Tuning an antibody Fv against an SMI1/KNR4 family protein

A loop glutamate, sitting between a hydrophobic patch and the antibody's light chain, is the most distinctive residue of this site on an SMI1/KNR4 family protein from Polyangia. All structures and binding outcomes here are computed predictions, with no assay behind them.

Target sequence (possibly a single domain): MRDLFATLIDQLRRVPEVVVLGAELGPPASAETLARLDAWFDGPVPGDLRAFYAEVGAVQIRWMAAKSPRYVGREDTFLRGVVPWEYALFDTIENAKEDGVLVLPPLDVVLDRSWENLMDGVDIWVGGEIDEGPQVEEGDFDQEVRIFDFSSFYDWPGFFRATGLVGVGTDHGIDWSGERVRFRAHLDDALDEMRGRIEAARRGQTTF

Starting Fv: VH: QVQLVQSGAELKKPGASVKLSCKASGYTFTYYFISWVKQATGQGLEWIGEIDPEDGVGYYNEKFKGRATLTADKSTSTAYMELRSLRSEDSAVYFCARNYSFKGLYIWGTGTTVTVSS VL: DIQMTQSPSSLSASVGDRVTITCKASDHIYKKLAWYQQKPGQAPRLLISGASKLETGVPSRFSGSGTGKDYTLTISSLQPEDFATYYCQQRKKLPFTFGGGTKVEIK

Modelled complex:
Amino acid sequence: MRDLFATLIDQLRRVPEVVVLGAELGPPASAETLARLDAWFDGPVPGDLRAFYAEVGAVQIRWMAAKSPRYVGREDTFLRGVVPWEYALFDTIENAKEDGVLVLPPLDVVLDRSWENLMDGVDIWVGGEIDEGPQVEEGDFDQEVRIFDFSSFYDWPGFFRATGLVGVGTDHGIDWSGERVRFRAHLDDALDEMRGRIEAARRGQTTF
Amino acid sequence: QVQLVQSGAELKKPGASVKLSCKASGYTFTYYFISWVKQATGQGLEWIGEIDPEDGVGYYNEKFKGRATLTADKSTSTAYMELRSLRSEDSAVYFCARNYSFKGLYIWGTGTTVTVSS
Amino acid sequence: DIQMTQSPSSLSASVGDRVTITCKASDHIYKKLAWYQQKPGQAPRLLISGASKLETGVPSRFSGSGTGKDYTLTISSLQPEDFATYYCQQRKKLPFTFGGGTKVEIK
Repeated sequence: MRDLFATLIDQLRRVPEVVVLGAELGPPASAETLARLDAWFDGPVPGDLRAFYAEVGAVQIRWMAAKSPRYVGREDTFLRGVVPWEYALFDTIENAKEDGVLVLPPLDVVLDRSWENLMDGVDIWVGGEIDEGPQVEEGDFDQEVRIFDFSSFYDWPGFFRATGLVGVGTDHGIDWSGERVRFRAHLDDALDEMRGRIEAARRGQTTF
Repeated sequence: QVQLVQSGAELKKPGASVKLSCKASGYTFTYYFISWVKQATGQGLEWIGEIDPEDGVGYYNEKFKGRATLTADKSTSTAYMELRSLRSEDSAVYFCARNYSFKGLYIWGTGTTVTVSS
Repeated sequence: DIQMTQSPSSLSASVGDRVTITCKASDHIYKKLAWYQQKPGQAPRLLISGASKLETGVPSRFSGSGTGKDYTLTISSLQPEDFATYYCQQRKKLPFTFGGGTKVEIK
């Protein structure tokens, strides 16, 4: 699993049409932190999710098209290097206009954001905007983990505690889709989309 | 690269059963749900259900629940749909499809034609 | 179940025309809507996800819009290869129902 991200980072650095703003893989999660993940689910921990944290731990990949009108002449407004996870999460959600973003924060950051669930008034660990709170229509949706999909600025993925499947909030987390996907499918599809954007940049696309 | 290859056409009599196959390649089979979609001749698309190959749990349109059974074989990367108590109204092309995250049905099989006639 | 009412059921248009197809959901679907194109003898092709997000490789003349219960697919300048049947599908609530389809015929 770690090689997928390392290969993507290597690809990005070889494309002159792309400016890599930040690219880092985290250290794998500790055995103690993995035990907290194991205890969070009602059923067996999803093997694909656990493997991500055990093998990779965290991901921050951010880039711009080198000739983007939003970047050229404004290079100093973009943060370089690995930024604090708070900034990567919130700037990507609210204000980041970076052309490629893949952010999966360390497991302890994910698990320590339980205060958002209290503000939502439900036992859900929500990746949506804090002030809007999710509306649970149906299912056994108990908590979510933020998985950034750079193509979806208004929908936030989370986990169903009972099944370990990924769901997505709608309308800034006001409601939840009946749609379910596995974590690895969501991740693989996000990687595929980013590879497509990199190829588009190689062909001269400057706005995304 | 990513492909869903469906079994060949079926000719059946009313009251019989049919089991259609959908073999996946080019991706990890257990990572994605497989959906099944019916299209009768000259008609629209109808969602039958979907199967999670990892745990074998199916989700069904109530219209087909009780007659359709969705299964998956991890060892052969093959999803199946069995349709029982066939009627002439079941004559259709049946597609399998795989999702692309929360976007919808991105990869489609070529379809299997089922003809139910006396 | 959420019913999807798609209109018109068919239309005829000339190359270069602006074509508009609508889908109305029986309940709020919060932009959880996909649009598909199907040519005769072929499987459907995903065009648009999330009501408005154009899929990779789909021409920019296609666009989607809408919120709540009311959604629209627009082809800004119809091309000969756009002769097809178009379907919406809601993905908010099981079962993920399709609209009845819109057959677009070139005059």

Numbering is sequential along each chain. H: and L: mark the antibody's heavy and light chains, and unprefixed residues belong to the target.

The glutamate is E179, and it starts out paired with L:R91. Next to it, H:F102 lies against V166, G167, V168, V181 and H186. H:Y32, H:R98, H:Y100 and H:S101 surround D189 on a target helix, while H:D52 and H:D55 pair with R182. Each step is compared with the working design, the best one so far, and is dropped unless it improves on it.

Step 1 is H:K103→Y, and the modelled interaction gets weaker. This CDR-H3 lysine forms a salt bridge with E193, whereas tyrosine only grazes S151. H:Y100 also loses its hydrogen bond to the E193 backbone. The acidic helix seems to prefer a positive partner.

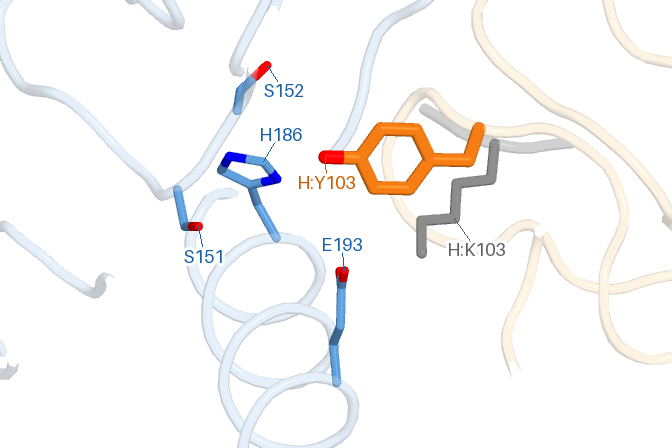
H:K103→Y near S151 and E193, with the old side chain gray, the new one orange and target residues blue. Only one of the repeated predictions is pictured each time, with dashes for its possible hydrogen bonds; the text counts only contacts that most of the models share.

In step 2, L:R91→W makes the modelled interaction much weaker. The CDR-L3 arginine bridges to E179 and hydrogen-bonds through its backbone to S177, but the tryptophan variant cannot be placed reliably. Arginine's long reach and charged, hydrogen-bonding tip probably suit the glutamate in a way that is hard to copy.

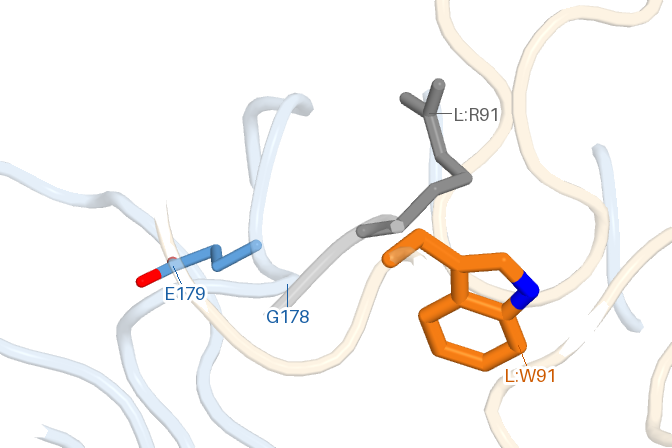
L:R91→W beside G178 and E179.

Step 3, L:L94→N, leaves the modelled interaction about the same. Neither side chain keeps a steady hold on the target from this CDR-L3 position. H:Y32 loses a hydrogen bond to the A185 backbone, at no evident cost. The leucine stays.

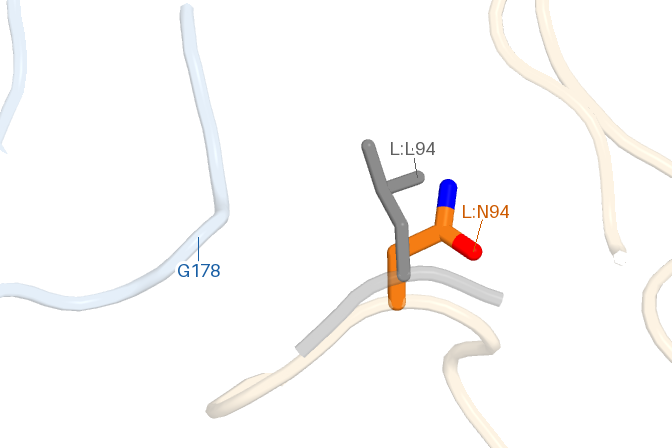
L:L94→N near G178.

With H:Y59→K in step 4, the modelled interaction gets stronger. The CDR-H2 tyrosine only brushes L165, the lysine has no lasting contact, and H:F102 stops packing against H186, so the contacts do not explain the gain. H:K59 joins the working design.

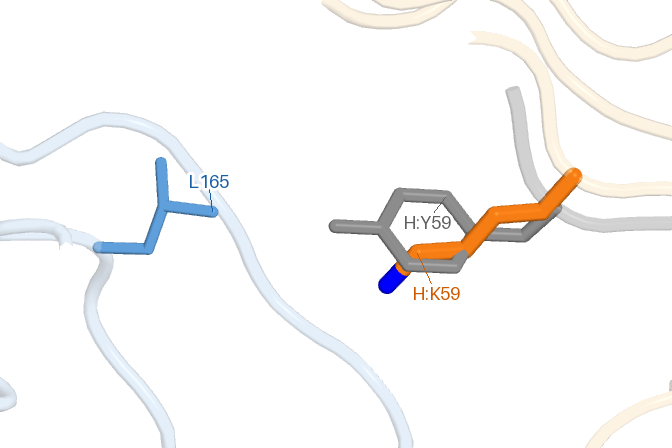
H:Y59→K near L165.

Step 5 combines L:Y30→W and L:K32→T in CDR-L1, and the modelled interaction weakens sharply. In the working design, the tyrosine rests on P134 and D175, and the lysine on T170 and S177. The variant has no dependable binding geometry. A larger ring or a shorter, uncharged side chain could each be responsible.

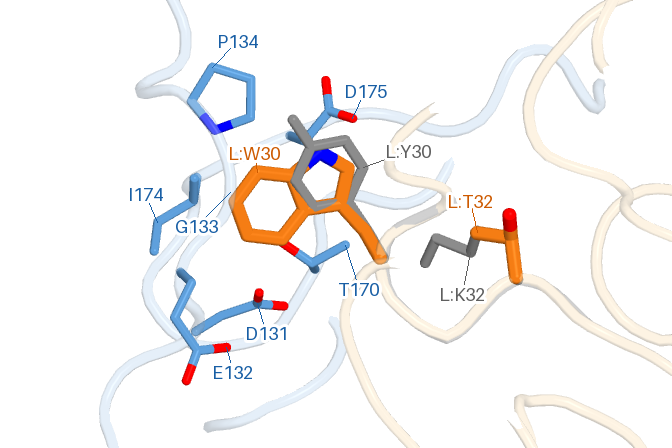
L:Y30→W and L:K32→T overlaid on the earlier pose, near P134, T170 and D175.

Step 6 pairs L:Y30→R with L:R91→Y, giving a far weaker modelled interaction. Again the Fv finds no convincing position. Removing the arginine that pairs with E179 fits the result of step 2, although the tyrosine on P134 and D175 goes at the same time.

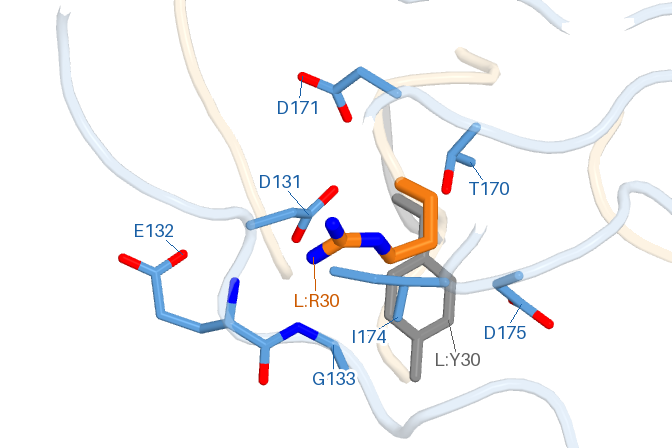
L:Y30→R overlaid on the earlier pose, near E132, D171 and D175.

For step 7, H:S101→I and L:Y30→L, the modelled interaction is much weaker. Isoleucine packs against V181, A185, H186 and D189, but lacks the serine's backbone hydrogen bond to D189. Leucine keeps D175 and lets go of P134, and L:K92 loses its salt bridge to D175. New bonds from H:F102 to E179, L:K32 to S177 and L:K53 to E193 do not compensate. Extra contacts evidently need not mean a better fit.

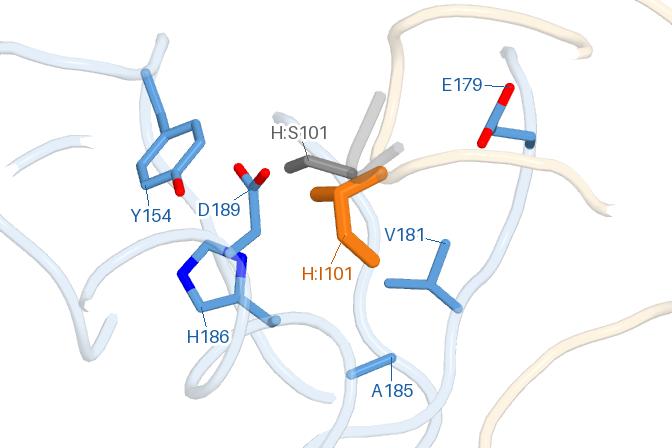
H:S101→I among V181, A185, H186 and D189.

Step 8 makes H:F33→M and H:E54→D, and the modelled interaction loses a great deal of strength. The CDR-H1 phenylalanine sits on L165 and the CDR-H2 glutamate lies along R182. With a flexible chain for the ring and a shorter acid, the complex becomes uncertain, and the two effects cannot be separated.

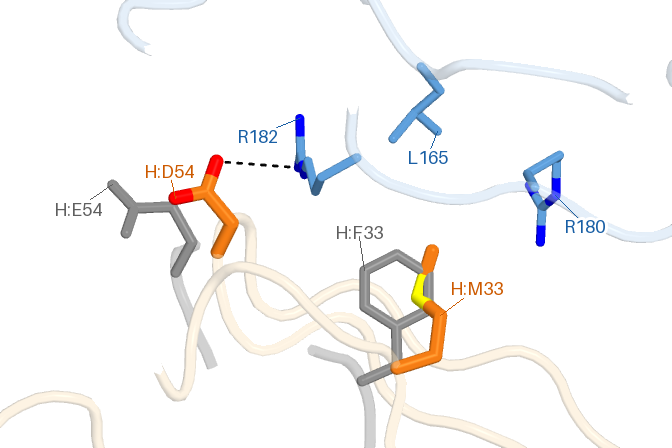
H:F33→M and H:E54→D near L165, R180 and R182.

H:Y31→R and L:K32→T, in step 9, greatly weaken the modelled interaction. The CDR-H1 tyrosine packs against R184 and hydrogen-bonds to it, so an arginine there could face repulsion. However, the threonine replacement, shared with step 5, also removes the lysine lying on T170 and S177. No reliable arrangement emerges to tell these apart.

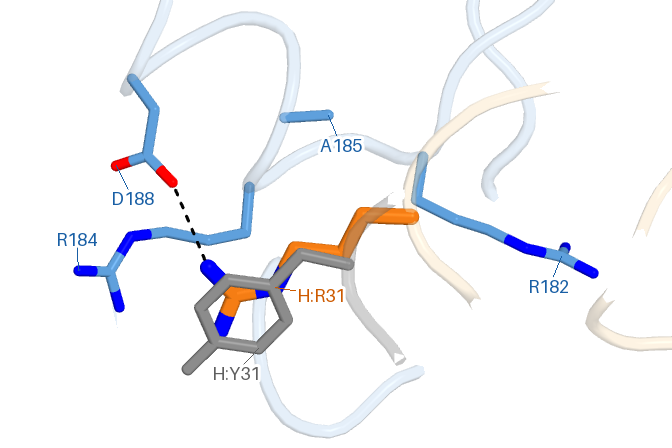
H:Y31→R near R184, A185 and D188.

Step 10 is H:F33→L, and the modelled interaction weakens. Leucine gives up the packing on L165 and just skims R180, though H:F102 regains H186. Being hydrophobic appears insufficient here without the ring's size and shape.

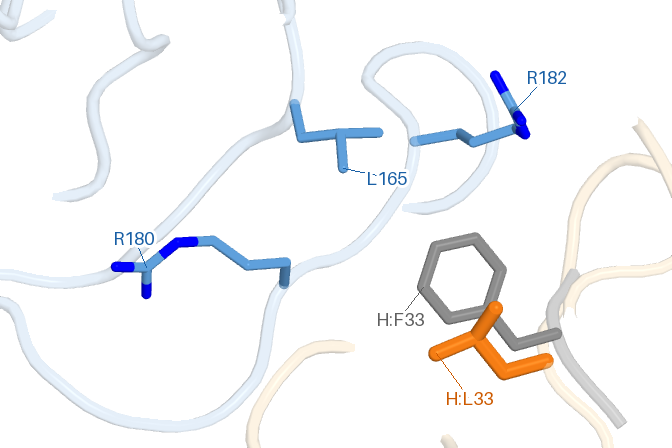
H:F33→L near L165, R180 and R182.

In step 11, H:F33→Y with H:S101→K leaves the modelled interaction far weaker. The replacements alter both the ring on L165 and the serine against D189, and the variant has no trustworthy placement. Lysine might seem a natural partner for aspartate, but this is, like step 7, a larger residue where a small one sits closely.

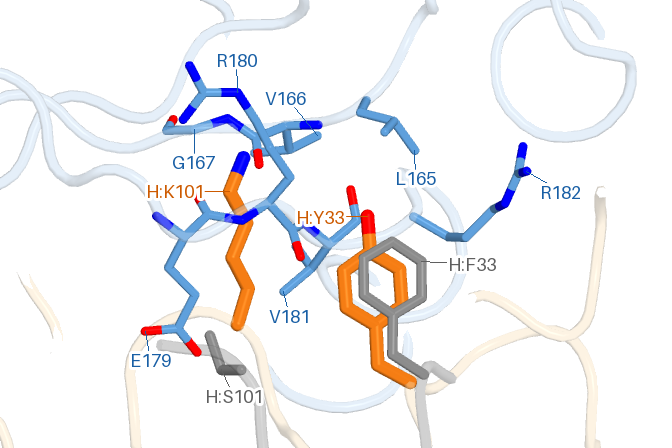
H:F33→Y and H:S101→K overlaid on the earlier pose, near L165, E179 and V181.

Step 12 takes H:F33→Y alone, and the modelled interaction again gets much weaker. One added hydroxyl turns packing on L165 into an unresolved complex, so step 11 says little about its lysine. The spot seems to want phenylalanine's exact, nonpolar shape.

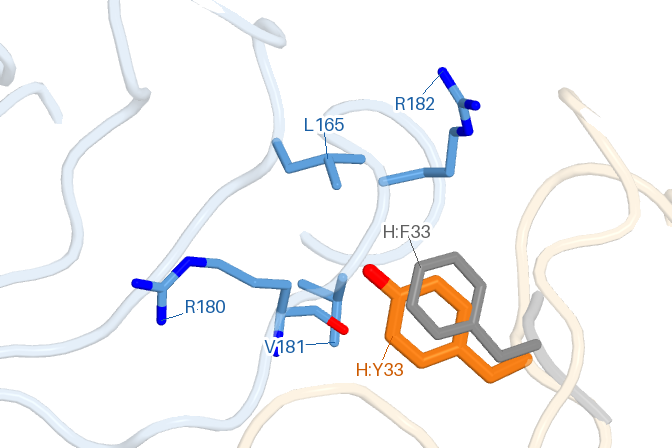
H:F33→Y overlaid on the earlier pose, near L165, R180 and R182.

Step 13 brings H:D55→Q and H:F102→Y, with a steep weakening of the modelled interaction. Position 55 trades a faint touch on R182 for one on T163. The tyrosine hydrogen-bonds to H186 and retains the valines, but loses G167 and E179. H:Y32 shifts from D189 to D188, and H:S101 loses its bond to D189. H:K103 picks up D189 and L:Y30 bonds to the G133 backbone. The hydroxyl may be displacing the loop, though the glutamine could contribute.

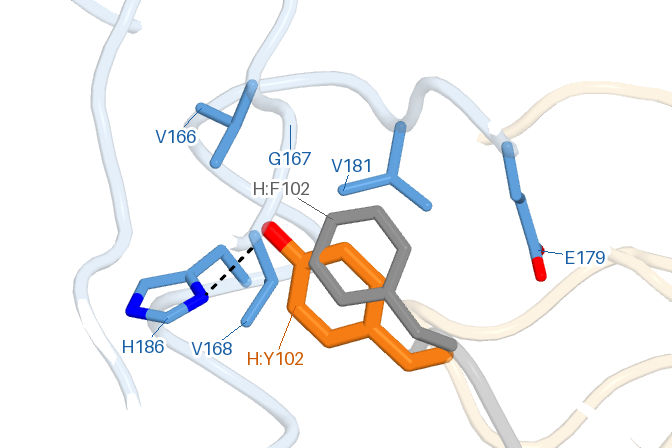
H:F102→Y among V166, V168, V181 and H186.

After H:Y32→L in step 14, the modelled interaction is far weaker. This CDR-H1 tyrosine covers A185 and D189 and hydrogen-bonds to the aspartate. Leucine has neither the flat ring nor the hydroxyl, which probably explains why the Fv no longer docks convincingly.

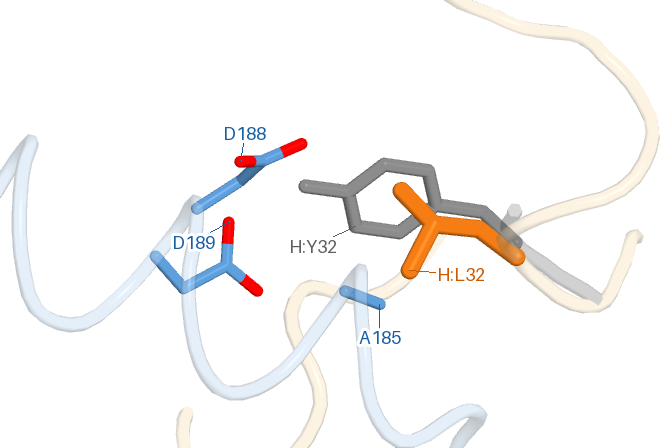
H:Y32→L overlaid on the earlier pose, near A185, D188 and D189.

Step 15, L:K32→L plus L:R91→K, weakens the modelled interaction severely. The original residues lie on T170 and S177 and pair with E179, respectively, while the variant's contacts cannot be read with confidence. Keeping a positive charge at 91 does not protect this pair, but the leucine may share the blame.

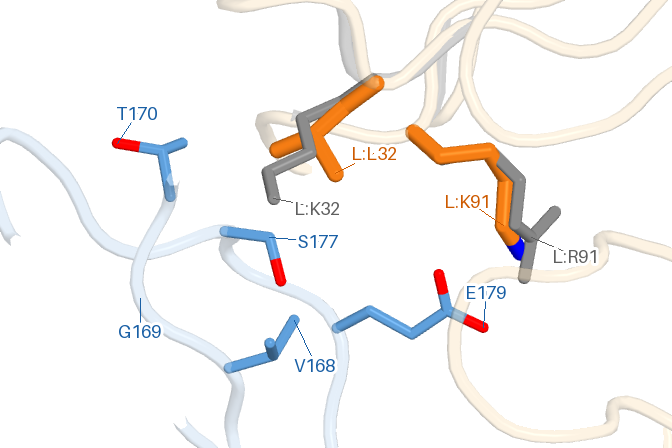
L:K32→L and L:R91→K overlaid on the earlier pose, near T170, S177 and E179.

Step 16 combines H:N99→K and L:K92→L, and the modelled interaction becomes stronger. In CDR-H3, the asparagine hardly reaches E179 and V181, whereas lysine packs against E179, forms a salt bridge with it and hydrogen-bonds to the R180 backbone. In CDR-L3, leucine exchanges the D175 salt bridge for packing on S177 and preserves the backbone bond to G178. L:Y30 moves from D175 to T170, and L:K32 leaves S177 and pairs with D155. H:E50 comes close to E179, a repulsion the new lysine may soften. Both replacements are kept, and neither can be credited alone.

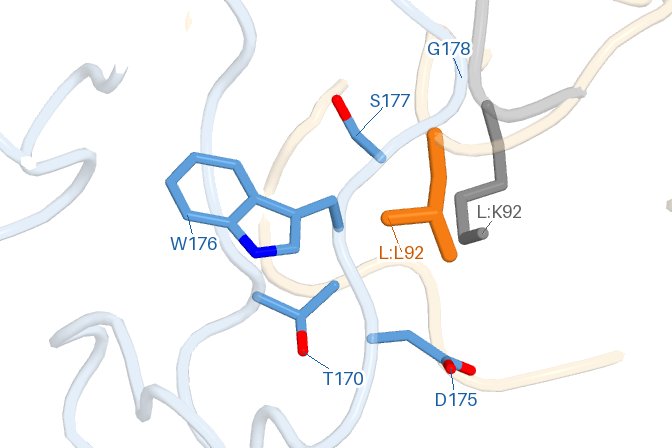
L:K92→L near D175, S177 and G178.

The best design overall carries H:Y59→K, H:N99→K and L:K92→L. Its modelled interaction is much stronger than the starting one, and its interface is confidently predicted.

Final Fv: VH: QVQLVQSGAELKKPGASVKLSCKASGYTFTYYFISWVKQATGQGLEWIGEIDPEDGVGKYNEKFKGRATLTADKSTSTAYMELRSLRSEDSAVYFCARKYSFKGLYIWGTGTTVTVSS VL: DIQMTQSPSSLSASVGDRVTITCKASDHIYKKLAWYQQKPGQAPRLLISGASKLETGVPSRFSGSGTGKDYTLTISSLQPEDFATYYCQQRLKLPFTFGGGTKVEIK

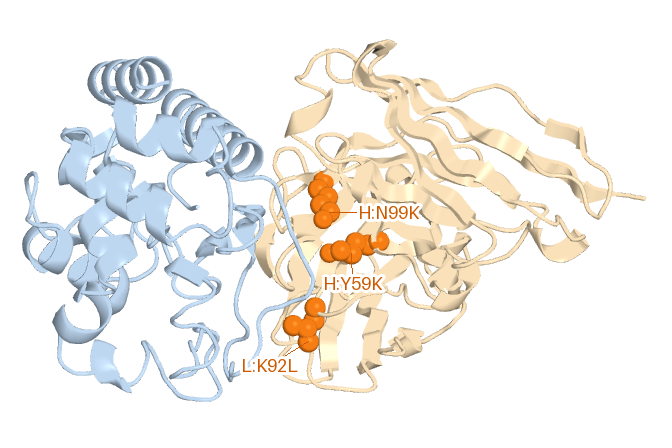
The final complex, with the target pale blue, the binder pale orange and the changed side chains as orange spheres.

For this target, the predictions favor positive side chains facing its acids: L:R91 at E179 and H:K103 at E193, supported in the final model by H:K99 at E179, H:R98 at D189 and L:K32 at D155. They favor phenylalanine at H:33 against L165 and tyrosine at H:32 against D189. Less directly, they support phenylalanine at H:102 on the valine patch, a small residue at H:101, tyrosine at H:31 beside R184, leucine at L:92 against S177, and CDR-H2 acids around R182. H:59 and L:94 tolerate the replacements tried. The changes to avoid are swapping L:R91 or H:K103 for an aromatic, stripping the ring from H:32, and shrinking or adding a hydroxyl to the ring at H:33.